# Nanobody substitutions against a DUF5659 domain-containing protein from Thermodesulfobacteriota

Target sequence: MEPQWLYTQLSIVAERLGIALLETNLKHEKPPVKSGICKIGRRYIVITDRQDPIEKRIDLLASCLKLHDLNHVYLLPKIRDFLDRQ

Starting nanobody, numbered sequentially along the chain: QVQLVESGGGLVQAGGSLRLSCAASGYTSGIAVMGWYRQAPGKERELVAGIIIIFNKTYYADSVKGRFTISRDNAKNTVYLQMNSLKPEDTAVYYCAAQPLGYYPKEYWGQGTQVTVSS

The two are predicted to dock like this:
């Protein structure tokens, strides 16, 4: 499965769930900030570093998706299989 | 260890103003989000206002938009909540929260400060 395609599909699911995906260059922050997941109210927010390998960005976004109830969300079969294996 | 200390609560008449402060200490790198939540008796804790520090991006509950303002002091690791046009329904314990980033949300909380708005 092509990593960029997977990241794009996970991003689409995140948008449907109201997850904010924010991307920036975290290496330039002072003090340094690591990528990760946070919440404001009930809204999840994923902050990614554009310079991280795409596999790390996929893993982070997938971790946030798995904090949600996906049983009643339509997912492409490949995407549901991917998330179930996580 | 992150420690959060709220101040600025008290008793105020409806229509009045208060300014809450939250000072963070015990740690500085990795805190990405700070915010204010409140809990009235018999109710669930609810968001009042939040800020994503590196984007300077703010969020507000609909019930406080236009009346409350979250801000921060870059030099002091402190966030503020300016509360104007206060109503009796704003009466609650107000909590400061701070979050580092990780593979799941983790929140540090202050002890809370009481805000009481009388008619």
């Amino acid at each position: 499965m092509e990593p960029q395609w997977l990241y794009t599909q996970l991003s689409i699911v995140a948008e449907r769930l109201g997850i904010a995906l924010l991307e920036t260059n975290l290496k330039h922050e002072k003090p340094p900030v690591k990528s990760g997941i946070c919440k404001i109210g009930r809204r999840y927010i994923v902050i990614t570093d554009r310079q991280d390998p795409i596999e790390k960005r996929i893993d982070l976004l997938a971790s946030c998706l798995k904090l949600h109830d996906l049983n009643h969300v339509y997912l492409l079969p490949k995407i549901r299989d991917f998330l179930d294996r996580q | 260890q992150v420690q959060l200390v709220e101040s600025g609560g008290g008793l105020v008449q409806a229509g009045g103003s208060l300014r809450l402060s939250c000072a963070a200490s015990g740690y500085t790198s990795g805190i990405a989000v700070m915010g204010w939540y409140r809990q009235a008796p018999g109710k669930e804790r609810e968001l009042v206002a939040g800020i994503i520090i590196i984007f300077n991006k703010t969020y507000y509950a609909d019930s406080v938009k236009g009346r409350f303002t979250i801000s921060r002091d870059n030099a002091k690791n402190t966030v503020y909540l300016q509360m104007n046009s206060l109503k009796p329904e704003d009466t609650a314990v107000y909590y400061c929260a701070a979050q580092p980033l990780g593979y799941y949300p983790k929140e540090y909380w202050g002890q809370g400060t009481q805000v009481t708005v009388s008619s």

All structures and binding effects described here were predicted by computation rather than measured in the laboratory.

## p.Ile52Leu and p.Leu101Gln

Together, p.Ile52Leu in CDR2 and p.Leu101Gln in CDR3 were predicted to strengthen binding, and this mutant became the parent sequence. Ile52 had rested on target Ile40 and Ile45, and Leu101 on target Lys34, Ser35, Gly36, Cys38 and Ile47; both replacements merely grazed the target. Further along CDR3, however, the backbone hydrogen bond to target Ile37 passed from Gly102 to Tyr103, which also bonded to target Ser63, while Tyr104 settled against target Ile37. A better seated loop may have outweighed the lost packing, though neither substitution could be credited alone.

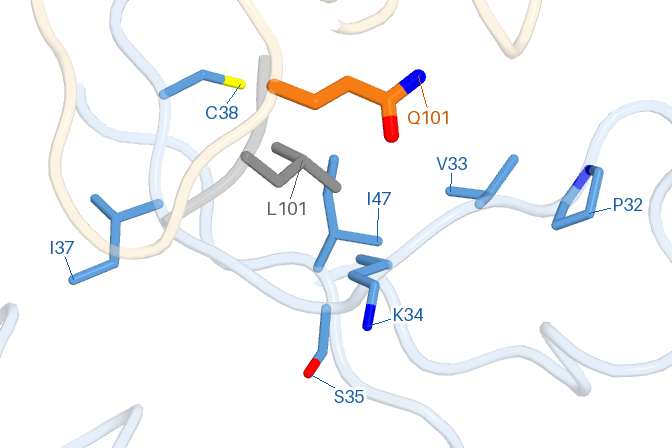
The p.Leu101Gln site, with the old side chain in gray, the new one in orange and target residues, including Val33, Lys34 and Cys38, in blue. Throughout, dashed lines are the polar contacts of just the one model drawn; the description keeps to bonds found in a majority of the models.

## p.Gly50Phe

The CDR2 substitution p.Gly50Phe was inferior by the score and was dropped. The ring packed against target Ile40, which glycine had hardly reached, but the nanobody's framework residues Tyr37 and Leu47 lost their hold on target Gly41, including a hydrogen bond from Tyr37. The added bulk probably held that target loop away from the framework.

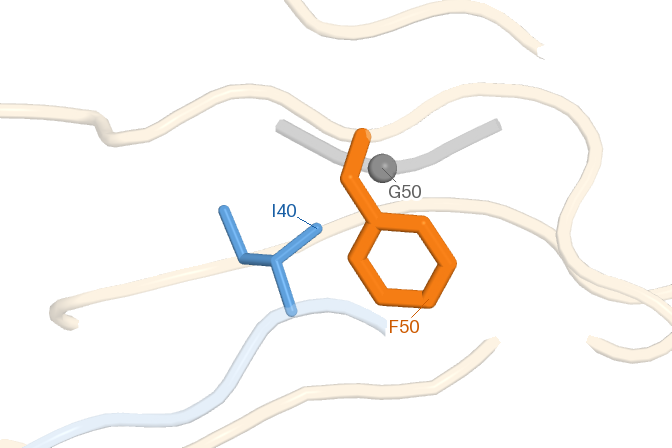
The p.Gly50Phe substitution beside target Ile40.

## p.Leu52Ile and p.Gly102Ser

Combining p.Leu52Ile with p.Gly102Ser was predicted to weaken binding, so the parent sequence stayed. Ile52 packed more fully, on target Leu22, Ile40 and Ile45, and Ser102 made a backbone hydrogen bond to target Ile37. Yet Tyr103 lost its bonds to target Ile37 and Ser63, and Tyr104 left target Ile37. Undoing those tyrosine contacts was the likely cost, whichever substitution caused it.

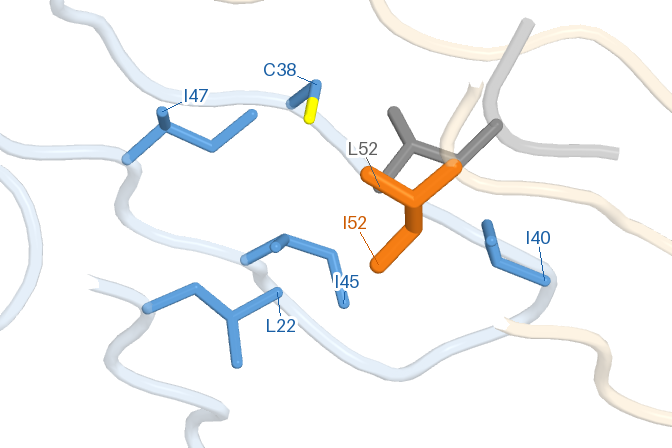
Position 52 in p.Leu52Ile, with target Leu22, Ile40 and Ile45.

## p.Ile53Val and p.Phe55Ile

The CDR2 pair p.Ile53Val and p.Phe55Ile proved superior by the score and was carried forward. Position 53 had no lasting target contact with either side chain. Phe55 had covered target Leu22, Thr24 and Ile47, whereas Ile55 kept only Leu22. Meanwhile, nanobody Ile54 gained packing on target Glu29, and Gln101 on target Val33. Smaller side chains may have let the neighboring loops settle closer.

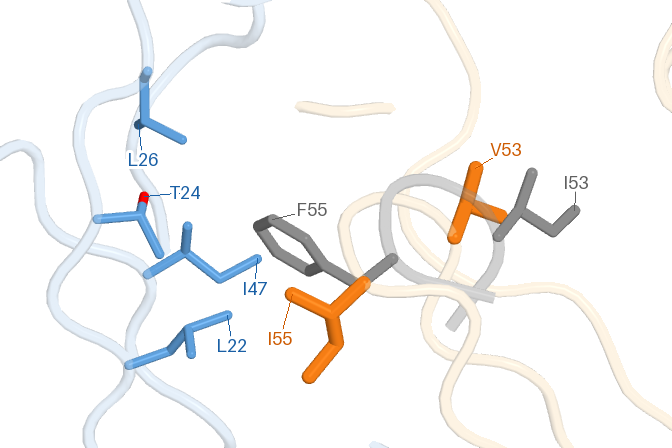
The p.Ile53Val and p.Phe55Ile substitutions, with target Leu22, Thr24, Leu26 and Ile47.

## p.Tyr59Trp and p.Tyr103Arg

With p.Tyr59Trp in CDR2 and p.Tyr103Arg in CDR3, predicted binding weakened, and neither was kept. Trp59 lay on target Ile40 as tyrosine had. Arg103 preserved the hydrogen bonds to target Ile37 and Ser63, but exchanged a bond to the backbone of target Asp59, and packing on target Leu60 and Ser63, for a salt bridge with that aspartate. An ion pair may be poor compensation for a ring lying against the helix, although the tryptophan could also have contributed.

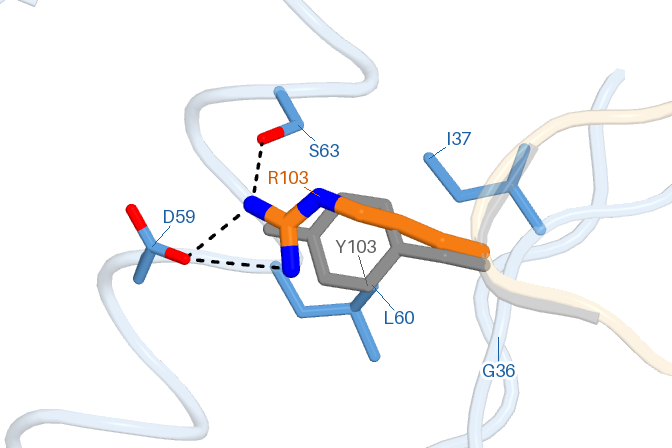
The p.Tyr103Arg substitution with target Ile37, Asp59, Leu60 and Ser63.

## p.Leu52Phe and p.Pro105Tyr

The mutant carrying p.Leu52Phe and p.Pro105Tyr was far inferior by the score and was discarded. In the parent sequence, Leu52 packed on target Ile45, and CDR3 Pro105 on target Ile37, Cys38 and Tyr44. The mutant could not be placed reliably on the target, so its contacts were unknown. Either ring might have crowded its site, and losing proline might have loosened CDR3.

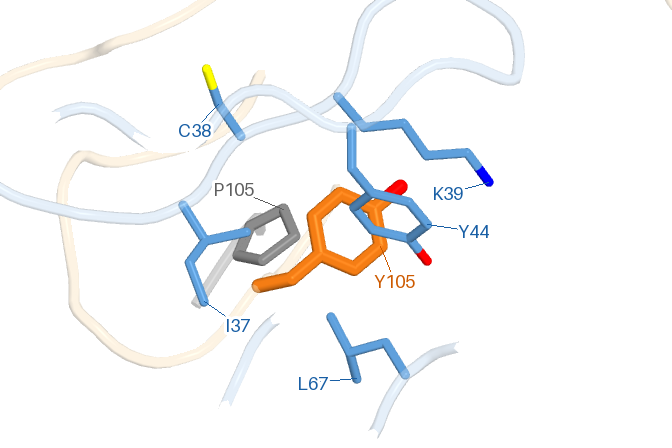
The p.Pro105Tyr site with target Ile37, Cys38, Lys39, Tyr44 and Leu67.

## p.Gln99Glu

On its own, p.Gln99Glu in CDR3 was predicted to weaken binding greatly, and Gln99 was retained. Glutamate still hydrogen bonded to the backbone of target Lys39, with its packing shifted from that residue to target Cys38. So small a shift hardly explained the result. Possibly the site required a neutral amide, which can donate as well as accept hydrogen bonds and costs less to bury than a charge.

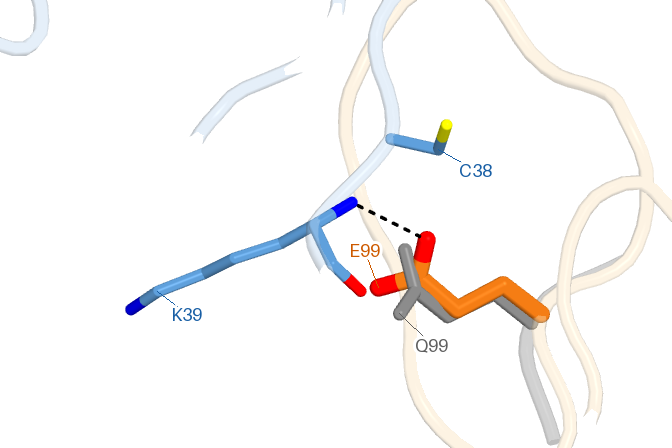
The p.Gln99Glu substitution beside target Cys38 and Lys39.

## p.Val33Met

In CDR1, p.Val33Met was inferior by the score and was not adopted. The nanobody's valine had touched both Cys38 and Ile40 on a target strand. Methionine kept only Ile40, and nanobody Tyr104 came off target Ile37. A long, flexible side chain apparently fitted here less well than a compact one.

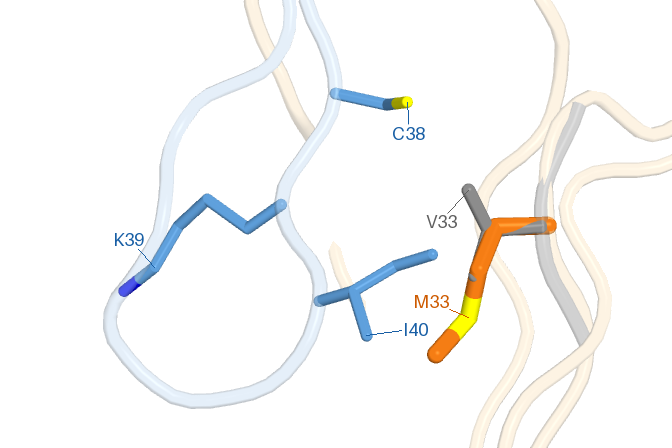
The p.Val33Met substitution with target Cys38, Lys39 and Ile40.

## p.Ser29Val and p.Ile51Val

Introducing p.Ser29Val in CDR1 and p.Ile51Val in CDR2 left predicted binding essentially unchanged, and the parent sequence stood. Before and after, position 29 only brushed target Lys34, and position 51 target Ile40. Both seemed too peripheral for these substitutions to matter.

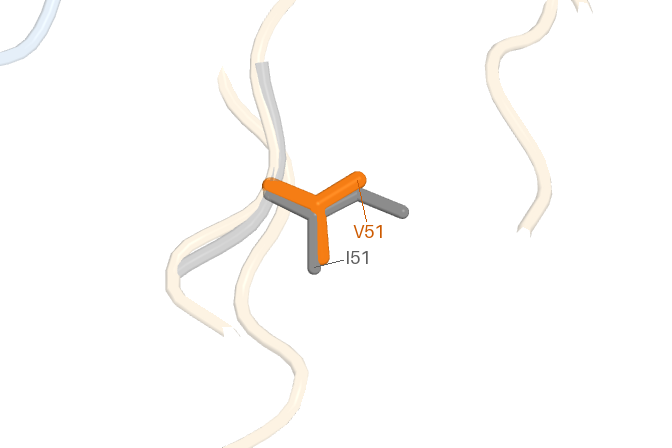
The p.Ile51Val site, with no target residue near enough to draw.

## p.Gly102Ser

Made alone, p.Gly102Ser was predicted to strengthen binding and entered the parent sequence. Glycine had skimmed target Ser35, Gly36 and Ile37; serine formed a backbone-to-backbone hydrogen bond with Ile37, this time without costing Tyr103 its bonds. Replacing flexible glycine probably steadied the loop against the target strand. The result also pointed to p.Leu52Ile as the trouble in the earlier pairing, although CDR2 had changed since then.

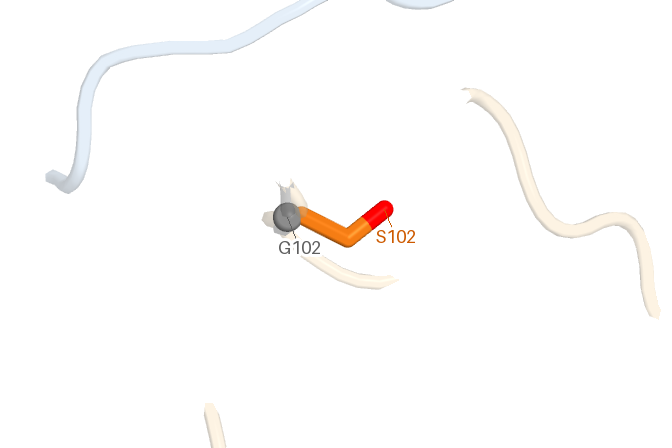
The p.Gly102Ser site, where no target residue is close enough to be shown.

## p.Gln99Tyr

By the score, p.Gln99Tyr was far inferior, and it was rejected. Tyrosine packed on target Cys38 and Lys39 as glutamine had, but lacked the hydrogen bond to the Lys39 backbone. Nanobody Tyr103 also lost its backbone bond to target Ile37, despite new contacts elsewhere. Taken with the glutamate mutant, this suggested that position 99 needed both glutamine's size and its uncharged amide.

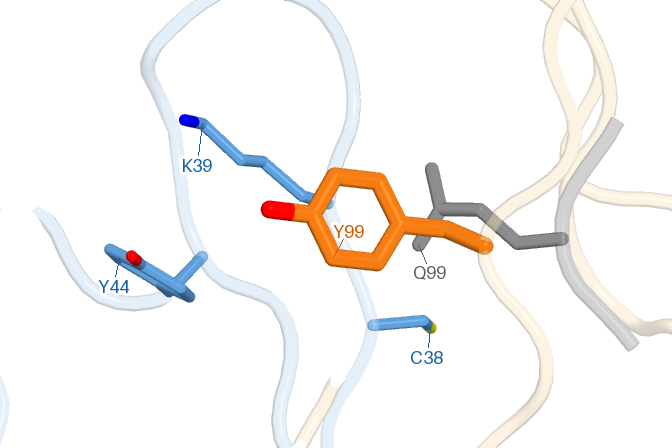
The p.Gln99Tyr substitution with target Cys38, Lys39 and Tyr44.

## p.Val33Ile and p.Gln101Leu

Pairing p.Val33Ile with p.Gln101Leu weakened predicted binding sharply, leaving the parent sequence in place. Ile33 kept valine's contacts with target Cys38 and Ile40. Gln101 had packed on target Val33 and bonded to the backbone of target Lys34; leucine instead spread over target Ser35, Gly36, Cys38 and Ile47. Nanobody Tyr103 lost its hydrogen bonds to target Ile37, Asp59 and Ser63, suggesting that the extra packing came at the expense of the loop's position.

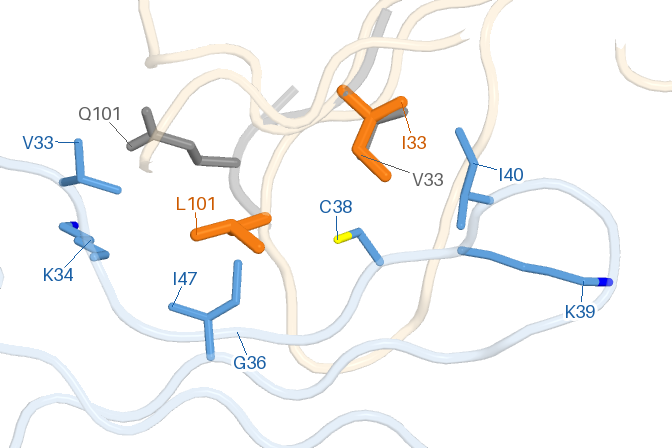
The p.Val33Ile and p.Gln101Leu substitutions, with target Val33, Lys34, Gly36, Cys38, Ile40 and Ile47.

## p.Gln101Leu and p.Tyr104His

The CDR3 combination of p.Gln101Leu and p.Tyr104His was far inferior by the score and was set aside. Leucine again traded the hydrogen bond to target Lys34 for broader packing, and Tyr103 again lost its bonds to target Ile37 and Asp59. His104 found no stable contact where tyrosine had covered target Ile37, Ser63 and Leu67. The recurring disturbance implicated Leu101 without isolating it, and the smaller, more polar histidine may have added to the loss.

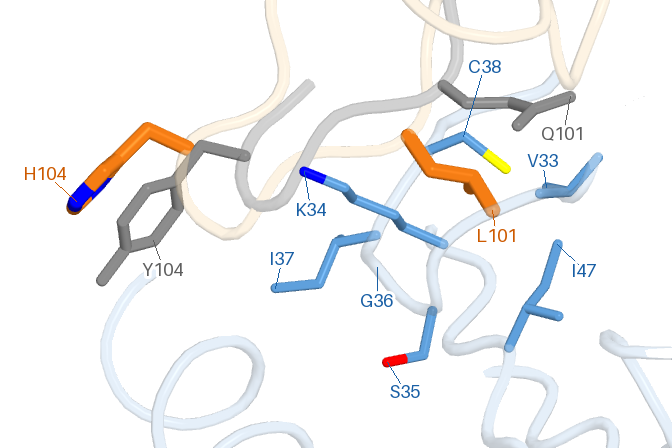
The p.Gln101Leu and p.Tyr104His substitutions, with target residues Val33 through Cys38 and Ile47.

## p.Ile54Glu and p.Ser102His

A mutant with p.Ile54Glu and p.Ser102His was predicted to bind much more weakly and was not kept. Position 54 stayed on target Val33 but moved from target Glu29 to Pro31, perhaps through charge repulsion. His102 lost serine's backbone bond to target Ile37, and neighboring Tyr103 lost its hydrogen bonds to target Asp59 and Ser63 and its packing on target Leu60. Histidine may have been too bulky, but the two effects could not be separated.

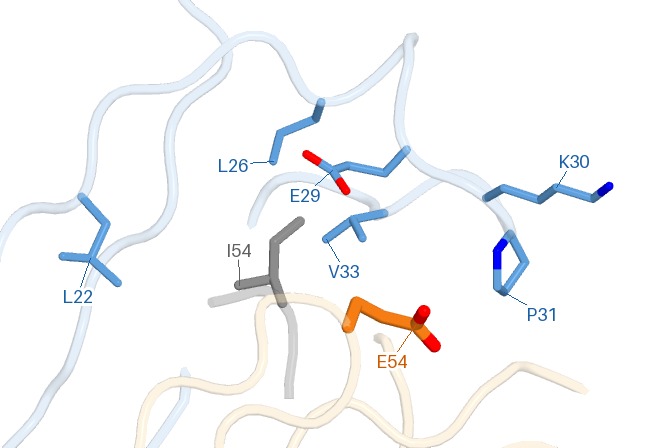
The p.Ile54Glu site with target Leu22, Leu26, Glu29, Pro31 and Val33.

## p.Tyr59Phe and p.Tyr104Phe

Removing two hydroxyls through p.Tyr59Phe and p.Tyr104Phe gave a mutant inferior by the score, so both tyrosines stayed. Phe59 still packed on target Ile40, and Phe104 on target Ile37, Ser63 and Leu67. These unchanged contacts offered no explanation.

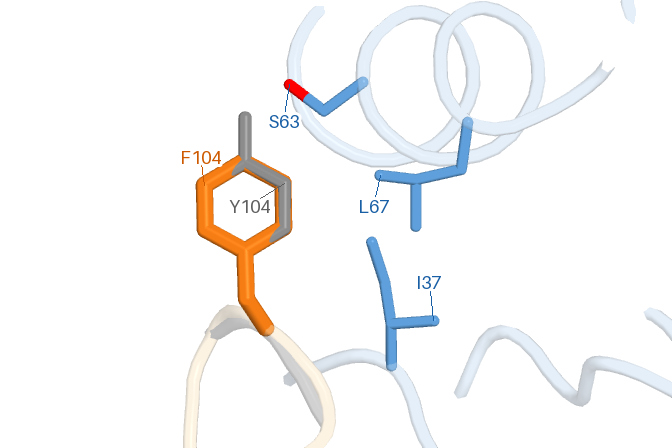
The p.Tyr104Phe substitution with target Ile37, Ser63 and Leu67.

## p.Ser102Ala

The substitution p.Ser102Ala made no appreciable difference to predicted binding, and the parent sequence kept serine. Alanine made the same backbone hydrogen bond to target Ile37. The hydroxyl thus appeared dispensable, and a small residue less flexible than glycine seemed sufficient.

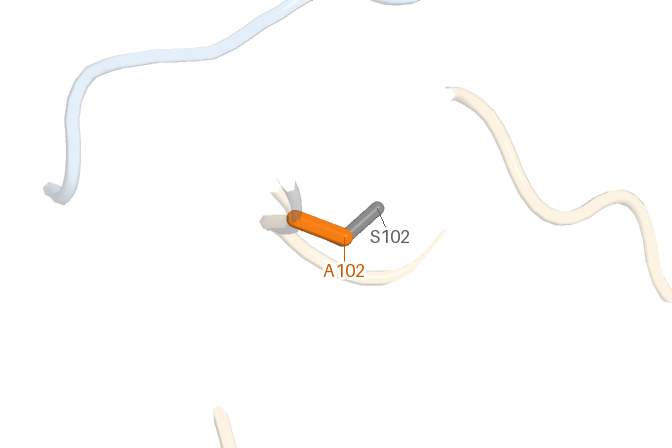
The p.Ser102Ala site, with no target residue within drawing range.

## p.Val33Glu

Predicted binding fell steeply with p.Val33Glu, which was discarded. Like methionine, glutamate kept target Ile40 but lost target Cys38. In addition, nanobody Leu47 came away from target Ile40 and Gly41, and Leu52 from target Ile45. A charge within this hydrophobic cluster probably compounded the poor fit of a longer side chain.

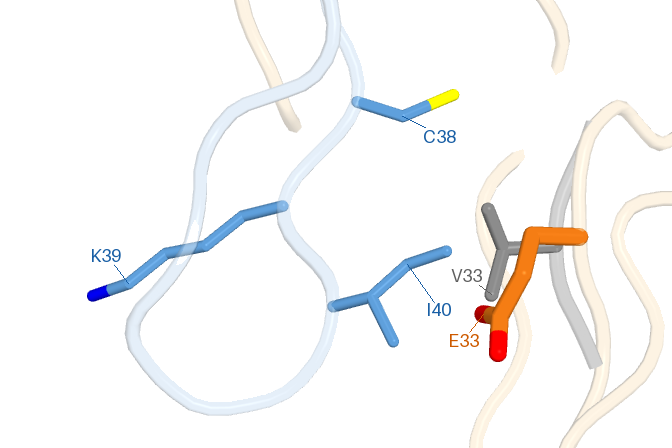
The p.Val33Glu substitution beside target Cys38, Lys39 and Ile40.

## p.Tyr103Gln

The p.Tyr103Gln mutant was far inferior by the score, and tyrosine remained. Tyr103 had hydrogen bonded to target Ile37, Asp59 and Ser63 while packing on target Leu60 and Ser63. Glutamine made only glancing contacts, and nanobody Tyr104 slipped off target Ile37. As the arginine mutant had hinted, a flexible polar side chain seemed unable to replace the ring that linked target strand and helix.

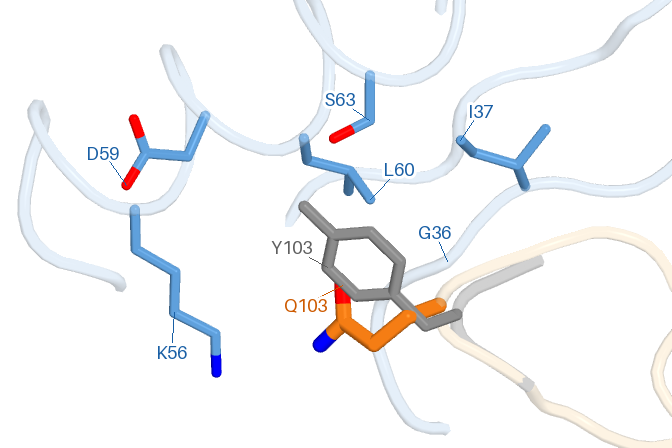
The p.Tyr103Gln substitution with target Ile37, Asp59, Leu60 and Ser63.

## The resulting nanobody and what the target favors

The best design carried p.Ile52Leu, p.Ile53Val, p.Phe55Ile, p.Leu101Gln and p.Gly102Ser. It was far superior to the starting nanobody by the score, and its interface was predicted with confidence.

Final sequence: QVQLVESGGGLVQAGGSLRLSCAASGYTSGIAVMGWYRQAPGKERELVAGILVIINKTYYADSVKGRFTISRDNAKNTVYLQMNSLKPEDTAVYYCAAQPQSYYPKEYWGQGTQVTVSS

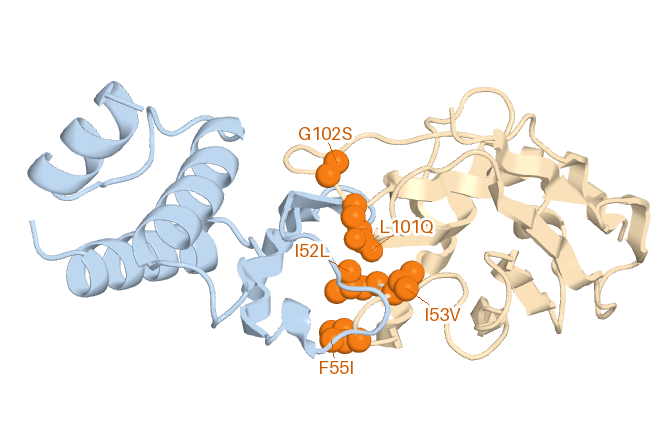
The whole final complex, with the target in pale blue, the nanobody in pale orange and side chains that differ from the start as orange spheres.

Above all, the predictions favored a CDR3 hydrogen bonded along the target's backbone: Gln99 to target Lys39, Gln101 to target Lys34, and both Tyr103 and a small serine or alanine at 102 to target Ile37. Nanobody Tyr103 and Tyr104 laid their rings against the target helix, the former also bonding to target Asp59 and Ser63, while Pro105 nestled against target Ile37, Cys38 and Tyr44.

Beside this loop, the predictions favored modest aliphatic side chains: nanobody Val33 on target Cys38 and Ile40, Leu52 on target Ile45, Ile54 on target Val33, and Ile55 on target Leu22. Nanobody Tyr59 also covered target Ile40. Glycine at nanobody position 50 appeared to leave room for framework Tyr37 and Leu47 to meet target Gly41, next to the salt bridge between nanobody Glu44 and target Arg42.

The predictions argued against glutamate at nanobody positions 33 and 99, longer or bulkier side chains at 33, 50 and 99, and glutamine at 103. Leucine at 101, arginine at 103, histidine at 102 or 104, glutamate at 54 and rings at 52 or 105 were also suspect, though judged only in pairs. Added hydrophobic packing was consistently a poor trade when it cost Tyr103 its hydrogen bonds.